Scientist: The target is a DUF1573 domain-containing protein from Odoribacteraceae: MYKIILSLLCILGYSCTAPKPDLVLSTSIYDFGILETNHIYKGAVIIKNAGKGVLKIQAVDPDCSCTDVSVTKKELSAGDTCLLKFIYNTHLKSGKYENYICITANTDSLVHILQINSLVDL

The starting antibody Fv is: VH: EVQLVESGPGLVKPSETLSLTCTVSRFSVSDDNWTWIRQPPGKGLEWIGGISYSGSTTYSSWAKSRVTISVDTSKNQFSLKLSSVTAADTAVYYCARLRDWGLDDPSGIDLWGQGTLVTVSS VL: DIQMTQSPSSLSASVGDRVTITCQSIKSKNPVPVGWYQQKPGKAPKLLIYETFSLQSGVPSRFSGSGSGTDFTLTISSLQPEDFATYYCAGIFSNPPWVTFGQGTKVEIK

This is the structural model for those sequences.
Amino acid sequence: MYKIILSLLCILGYSCTAPKPDLVLSTSIYDFGILETNHIYKGAVIIKNAGKGVLKIQAVDPDCSCTDVSVTKKELSAGDTCLLKFIYNTHLKSGKYENYICITANTDSLVHILQINSLVDL
Amino acid sequence: EVQLVESGPGLVKPSETLSLTCTVSRFSVSDDNWTWIRQPPGKGLEWIGGISYSGSTTYSSWAKSRVTISVDTSKNQFSLKLSSVTAADTAVYYCARLRDWGLDDPSGIDLWGQGTLVTVSS
Amino acid sequence: DIQMTQSPSSLSASVGDRVTITCQSIKSKNPVPVGWYQQKPGKAPKLLIYETFSLQSGVPSRFSGSGSGTDFTLTISSLQPEDFATYYCAGIFSNPPWVTFGQGTKVEIK
């Protein structure tokens, strides 16, 4: 009875704005600096849900097979945080690189980008 | 059951070499990264250095010139040598396991020996 | 070298208080995974929080970690008698492997 009454209030056009998630990265650019070729390097950034809705991280996709990526949580309550962790392989690399990790989530902006910079074998 | 045990002389004369061994139980010393940490009486924790499963060593800046960390796989041990000691090297010395972070692996210093006091005195 | 600056150096609190300890990474341009350690007199340190946010197995849920950029916080939501101890943060770095401890915070009974 109580749950039905609550649902009917929403149906009757009472103004219900669903809480929205808001994905915030601790940085949009991660700079490894100067690296050696043929090595493995590890990095991480913080993902925060700065919104009031539940943040659902749907995918994390690197632009290169040189990068592996994961998140420590796929669902974040309001104000909650997790790590986006990545491993960068400089195999056969030489020069300046800009790489990207694409984060897909249930936010108004579907896609969020982390840029990863390196200078390999200077 | 105790998994890491420090052993060695509790008293070392100035200018001599402090030598400690950590005996590892229930784990293979070749499967993890290992570290030495010290704590002068009444003071904070101070990282000395570590050795990786691959045999690669890293030392804190103050330790570089005086410290050698090594592994003996046949005895399942790793060791610390600190040369040219002074009274400032009086501390409790801990051996520990350093889990380096990976995508799916937790990180941190998750196993600690009980510590051994080394006093540098004439 | 990256340094970890921890504050306060000591604090007094009563059972049931909310306690907050902060740690800041110096000379790091990127966030680093931070661990939090509890040490009781005469004992080895014990890992509480790993990778900035994650609770180590067997650690009570009243302990939590947070981070924002280079600023990191350990919170004890309701202080218990067994929580009077010294707490350390540590930066755990991977390129190359490196550890830096904060100076420690002694939590004393009021």

Where do they meet?

Colleague: Mostly on the target's strands, around Lys42 and Lys85. CDR-H3 lies across them, with HC Leu103 reaching Asp68 through Ser70 and Lys85 through Ile87, while the light chain touches Tyr30, Tyr41, Ile46 and Leu83. All structures and binding outcomes here are computed, not measured. Numbering is sequential along each chain; binder residues carry HC or LC, and the rest are the target's.

Scientist: Does LC E51I leave predicted binding unchanged?

Colleague: No, it goes down. LC Glu51 in CDR-L2 rests against Leu83 and forms a salt bridge with Lys85. Isoleucine cannot pair with that charge, a likely cost, though the variant has no reliable pose to inspect.

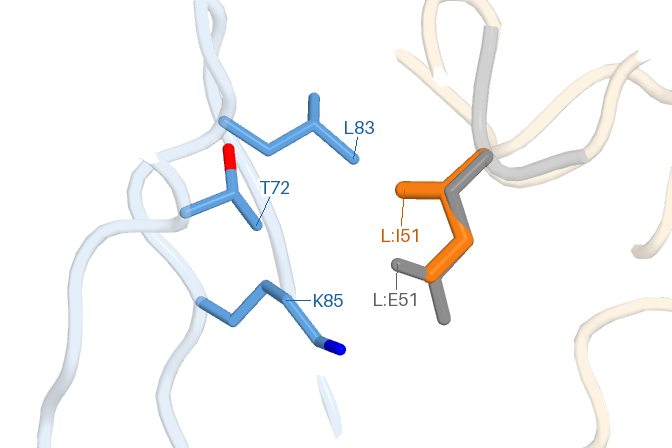
LC E51I near Leu83 and Lys85, with the old side chain gray, the new one orange and target residues blue. Each close-up shows one of several predicted models, with close polar atoms joined by dashes; some don't hold up in repeat predictions, and the text doesn't count them.

Scientist: With LC N30K and P31G, is modelled binding tighter or looser?

Colleague: Much looser, and the pose is uncertain. In CDR-L1, LC Asn30 lies against Tyr30 and hydrogen-bonds to the Asp31 backbone, while LC Pro31 grazes Ser26 and Ala44. Lysine may miss that bond, or glycine may slacken the loop.

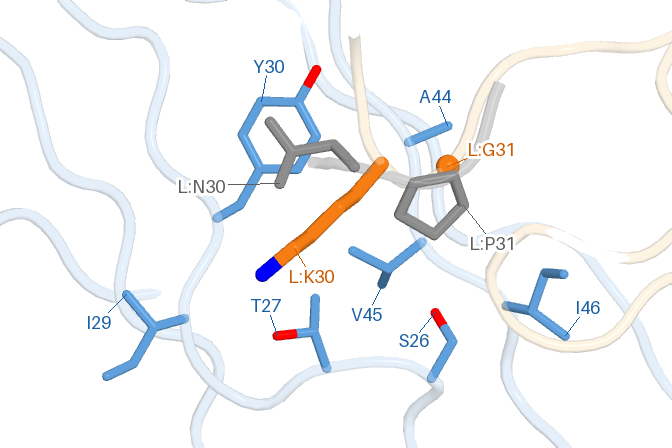
LC N30K and P31G near Ser26, Tyr30 and Ala44.

Scientist: Could HC W101I boost binding?

Colleague: No, predicted binding stays about level, so the incumbent stands. HC Trp101 covers Lys42 through Ala44 and Lys85, with a backbone bond to Lys42. Isoleucine holds no lasting contact, but HC Gly102 switches its backbone bond from Lys85 to Lys42, perhaps compensating.

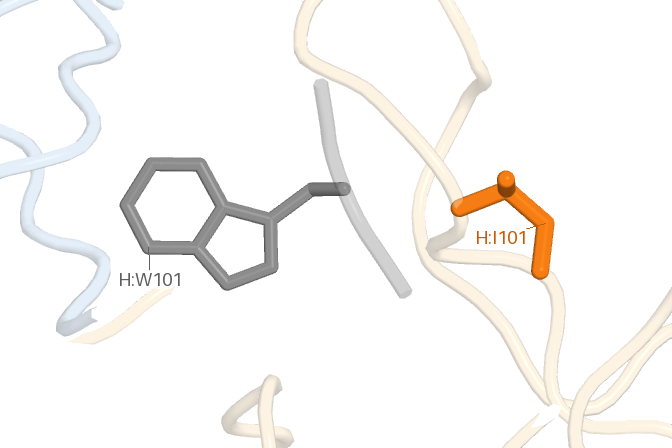
HC W101I, with no target residue close enough to draw.

Scientist: Is the variant with HC D100P and LC F53Y predicted to bind more strongly?

Colleague: No, far more weakly, with no dependable pose. Proline removes HC Asp100's salt bridge to Lys42 and constrains CDR-H3. Tyrosine adds a hydroxyl where LC Phe53 meets Ile46, Thr81, Cys82 and Leu83. Either could be responsible.

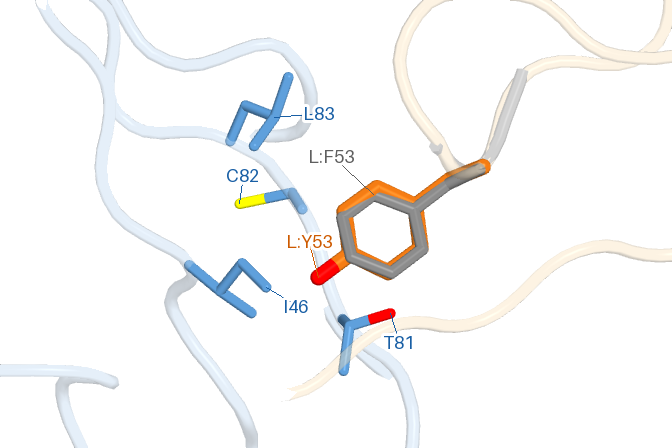
LC F53Y near Ile46, Thr81, Cys82 and Leu83.

Scientist: Would you keep or drop LC E51Y with S94T?

Colleague: Drop it; predicted binding suffers badly. LC Glu51 again gives up the charge that pairs with Lys85, and LC Ser94, in CDR-L3 against Lys42, gains a methyl group. The lost charge fits both replacements of LC Glu51, but no clear pose supports that reading.

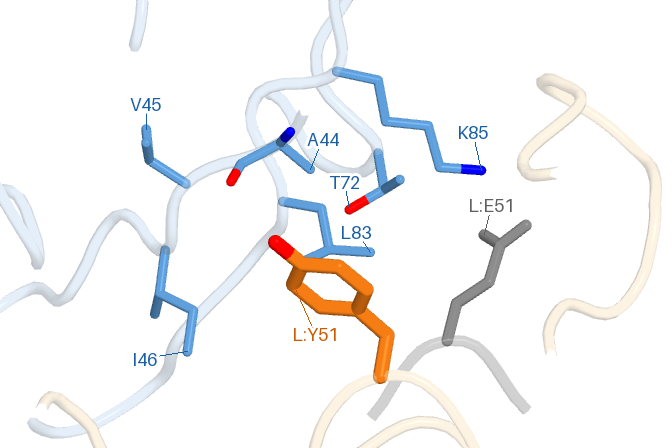
LC E51Y near Ile46, Leu83 and Lys85.

Scientist: Would HC Y53S with LC P33L hold the target more firmly?

Colleague: Yes, far more firmly in the prediction, making this the incumbent. HC position 53, in CDR-H2, has no stable contact before or after. LC Pro33 has none either, but LC Leu33 reaches Leu83, and LC Pro31 now meets Tyr30. Added hydrophobic packing is a plausible cause, though neither mutation is tried alone.

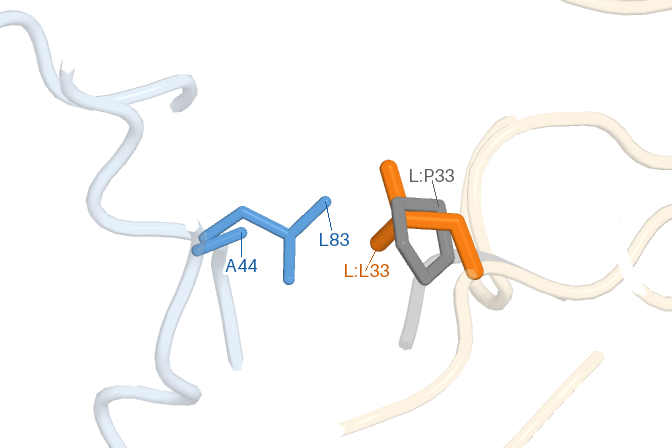
LC P33L near Ala44 and Leu83.

Scientist: On this incumbent, does HC W101I leave predicted binding unchanged?

Colleague: No, it rises sharply, and the mutation is carried forward. HC Ile101 gives up tryptophan's contacts with Lys42 but now sits against Gly43 and Lys85. The contacts alone don't explain the gain. Since the same mutation is neutral on the starting design, its benefit apparently depends on the changes from the previous trial.

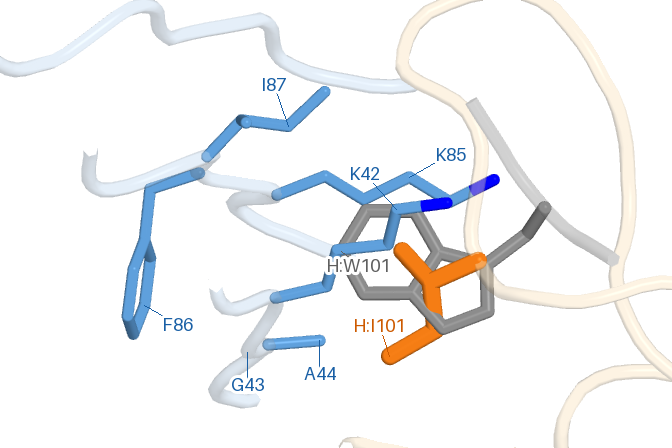
HC W101I near Lys42, Gly43, Ala44 and Lys85.

Scientist: Does HC D105N tighten or loosen modelled binding?

Colleague: It loosens it greatly, leaving no trustworthy pose. In the incumbent, HC Asp105 makes a backbone hydrogen bond with Lys85. Asparagine is nearly the same shape, so the negative charge probably matters, either beside the target's lysines or in organizing CDR-H3.

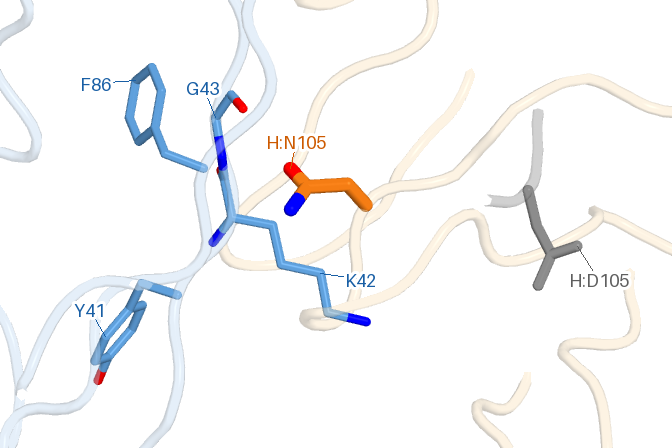
HC D105N near Tyr41, Lys42, Gly43 and Phe86.

Scientist: Could LC P31Y with N95R boost binding?

Colleague: No, a steep fall is predicted. LC Pro31 nestles against Ser26, Thr27 and Tyr30, whereas tyrosine finds no steady partner. LC Asn95 touches Tyr41 and Lys42 and bonds to the Lys42 backbone; arginine meets Ile40 instead. The pose shifts and HC Ile101 loses its packing, suggesting that one or both larger side chains fit poorly.

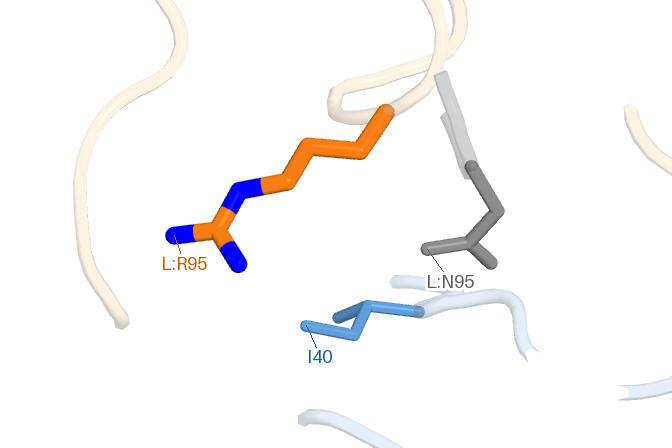
LC N95R near Ile40.

Scientist: Is LC P31F predicted to bind more strongly?

Colleague: No, more weakly. The ring keeps Tyr30 but trades Ser26 and Thr27 for Lys42 through Ala44. Meanwhile LC Asn30 loses its hold on Tyr30 and Asp31. Proline may be setting the loop's shape for its neighbour, which would also fit the glycine and tyrosine trials.

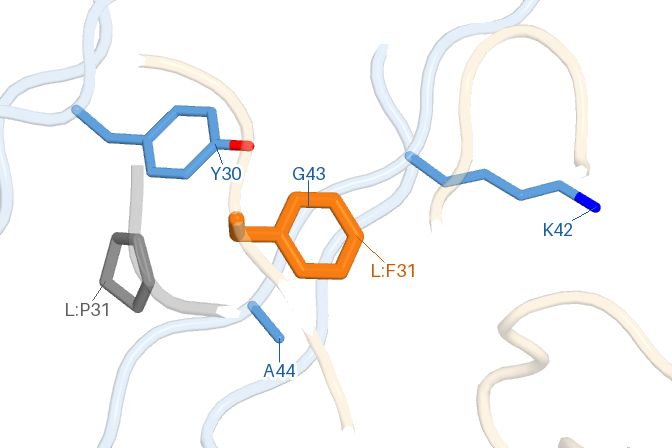
LC P31F near Tyr30, Lys42, Gly43 and Ala44.

Scientist: Keep or drop HC L103A with LC N95S?

Colleague: Drop it; computed binding is far weaker. HC Leu103 spans neighbouring strands and makes a backbone bond with Ser70, while alanine merely brushes Lys85. LC Ser95 retains Tyr41 and the bond to the Lys42 backbone. That points toward the lost leucine, although this trial doesn't isolate it.

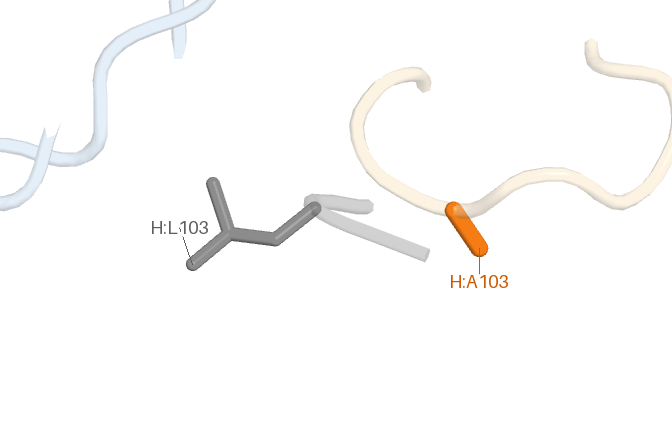
HC L103A, with no target residue close enough to draw.

Scientist: Would HC P106A with LC L33R give a firmer hold?

Colleague: No, a much weaker one is expected. HC Pro106 only skims Lys85, and alanine loses even that. LC Arg33 leaves Leu83 for Ala44 and brings positive charge close to Lys42, while HC Ile101 loses its packing. Repulsion could contribute, as could a more flexible CDR-H3.

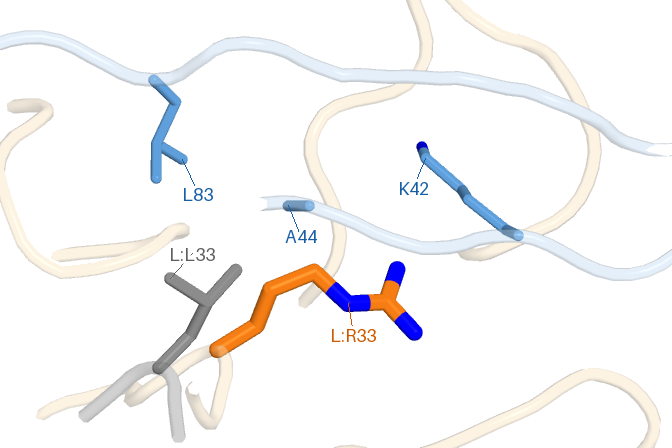
LC L33R near Lys42, Ala44 and Leu83.

Scientist: Do HC D105Q and LC N95T leave predicted binding unchanged?

Colleague: No, it drops steeply, and the pose is unresolved. Glutamine removes HC Asp105's charge near Lys85, and branched threonine replaces LC Asn95 beside Tyr41 and Lys42. The HC D105N result suggests the lost charge could suffice, so threonine's effect remains unknown.

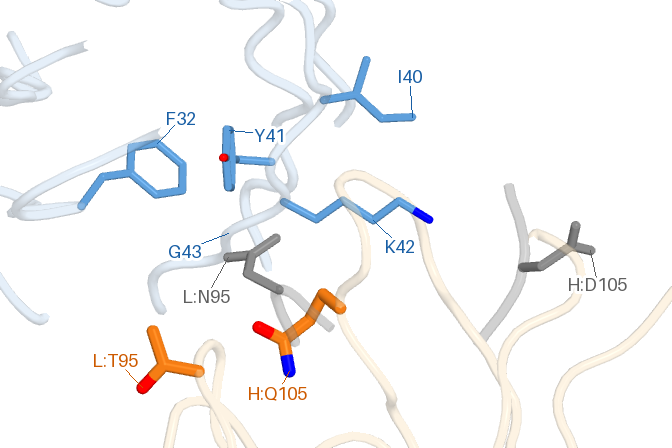
HC D105Q and LC N95T near Ile40, Tyr41, Lys42 and Gly43.

Scientist: Is modelled binding tighter or looser with HC D105L?

Colleague: Far looser. Leucine trades the backbone bond for packing against Ala44 and Lys85, but the pose moves, breaking HC Asp100's salt bridge and HC Ile101's contacts. Every replacement tried here is uncharged, which supports a need for aspartate's charge.

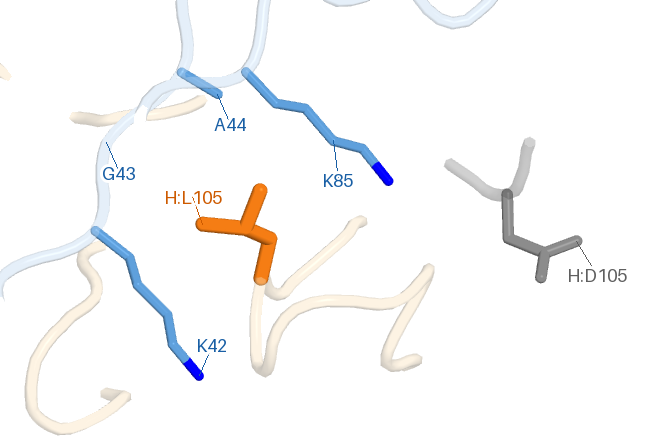
HC D105L near Lys42, Gly43, Ala44 and Lys85.

Scientist: Could LC N30I with L33R boost binding?

Colleague: No, a large loss is predicted, with no convincing pose. Isoleucine lacks the amide that presumably links LC Asn30 to the Asp31 backbone, and arginine again replaces the hydrophobic partner of Leu83. Their shares can't be separated.

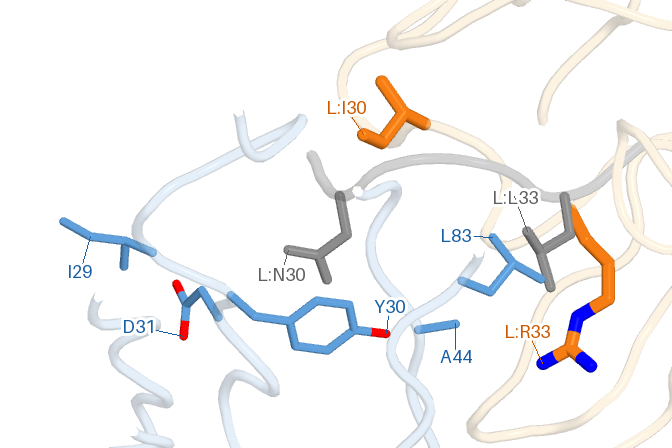
LC N30I and L33R near Tyr30, Asp31, Ala44 and Leu83.

Scientist: Which design is best overall?

Colleague: The one carrying HC Y53S, HC W101I and LC P33L, with a confidently modelled interface and far better predicted binding than the start: VH: EVQLVESGPGLVKPSETLSLTCTVSRFSVSDDNWTWIRQPPGKGLEWIGGISSSGSTTYSSWAKSRVTISVDTSKNQFSLKLSSVTAADTAVYYCARLRDIGLDDPSGIDLWGQGTLVTVSS VL: DIQMTQSPSSLSASVGDRVTITCQSIKSKNPVLVGWYQQKPGKAPKLLIYETFSLQSGVPSRFSGSGSGTDFTLTISSLQPEDFATYYCAGIFSNPPWVTFGQGTKVEIK

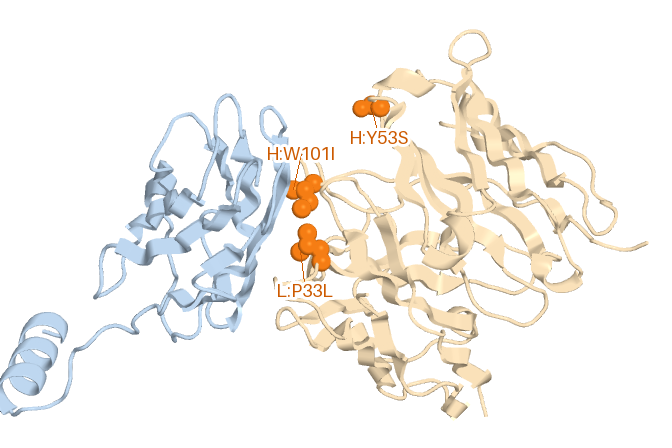
The final complex, with the target pale blue, the binder pale orange and side chains that differ from the start as orange spheres.

Scientist: So what does this target want from a binder?

Colleague: The predictions favor acidic residues around its lysines: HC Asp100 for Lys42, LC Glu51 for Lys85, and HC Asp105 nearby. They favor aliphatic packing from HC Leu103 across the strands, LC Leu33 on Leu83, and HC Ile101 on Gly43 and Lys85, the last helping only alongside LC Leu33 and HC Ser53. LC Phe53 covers Ile46 and Thr81. At the edges, LC Asn30 and LC Asn95 offer small polar groups to the target's backbone, with LC Pro31 compact against Tyr30.

Several of these preferences rest on paired mutations and are less certain. On the predictions, avoid neutralizing the acids, shrinking HC Leu103, placing positive charge near Lys42, or putting an aromatic ring at LC position 31.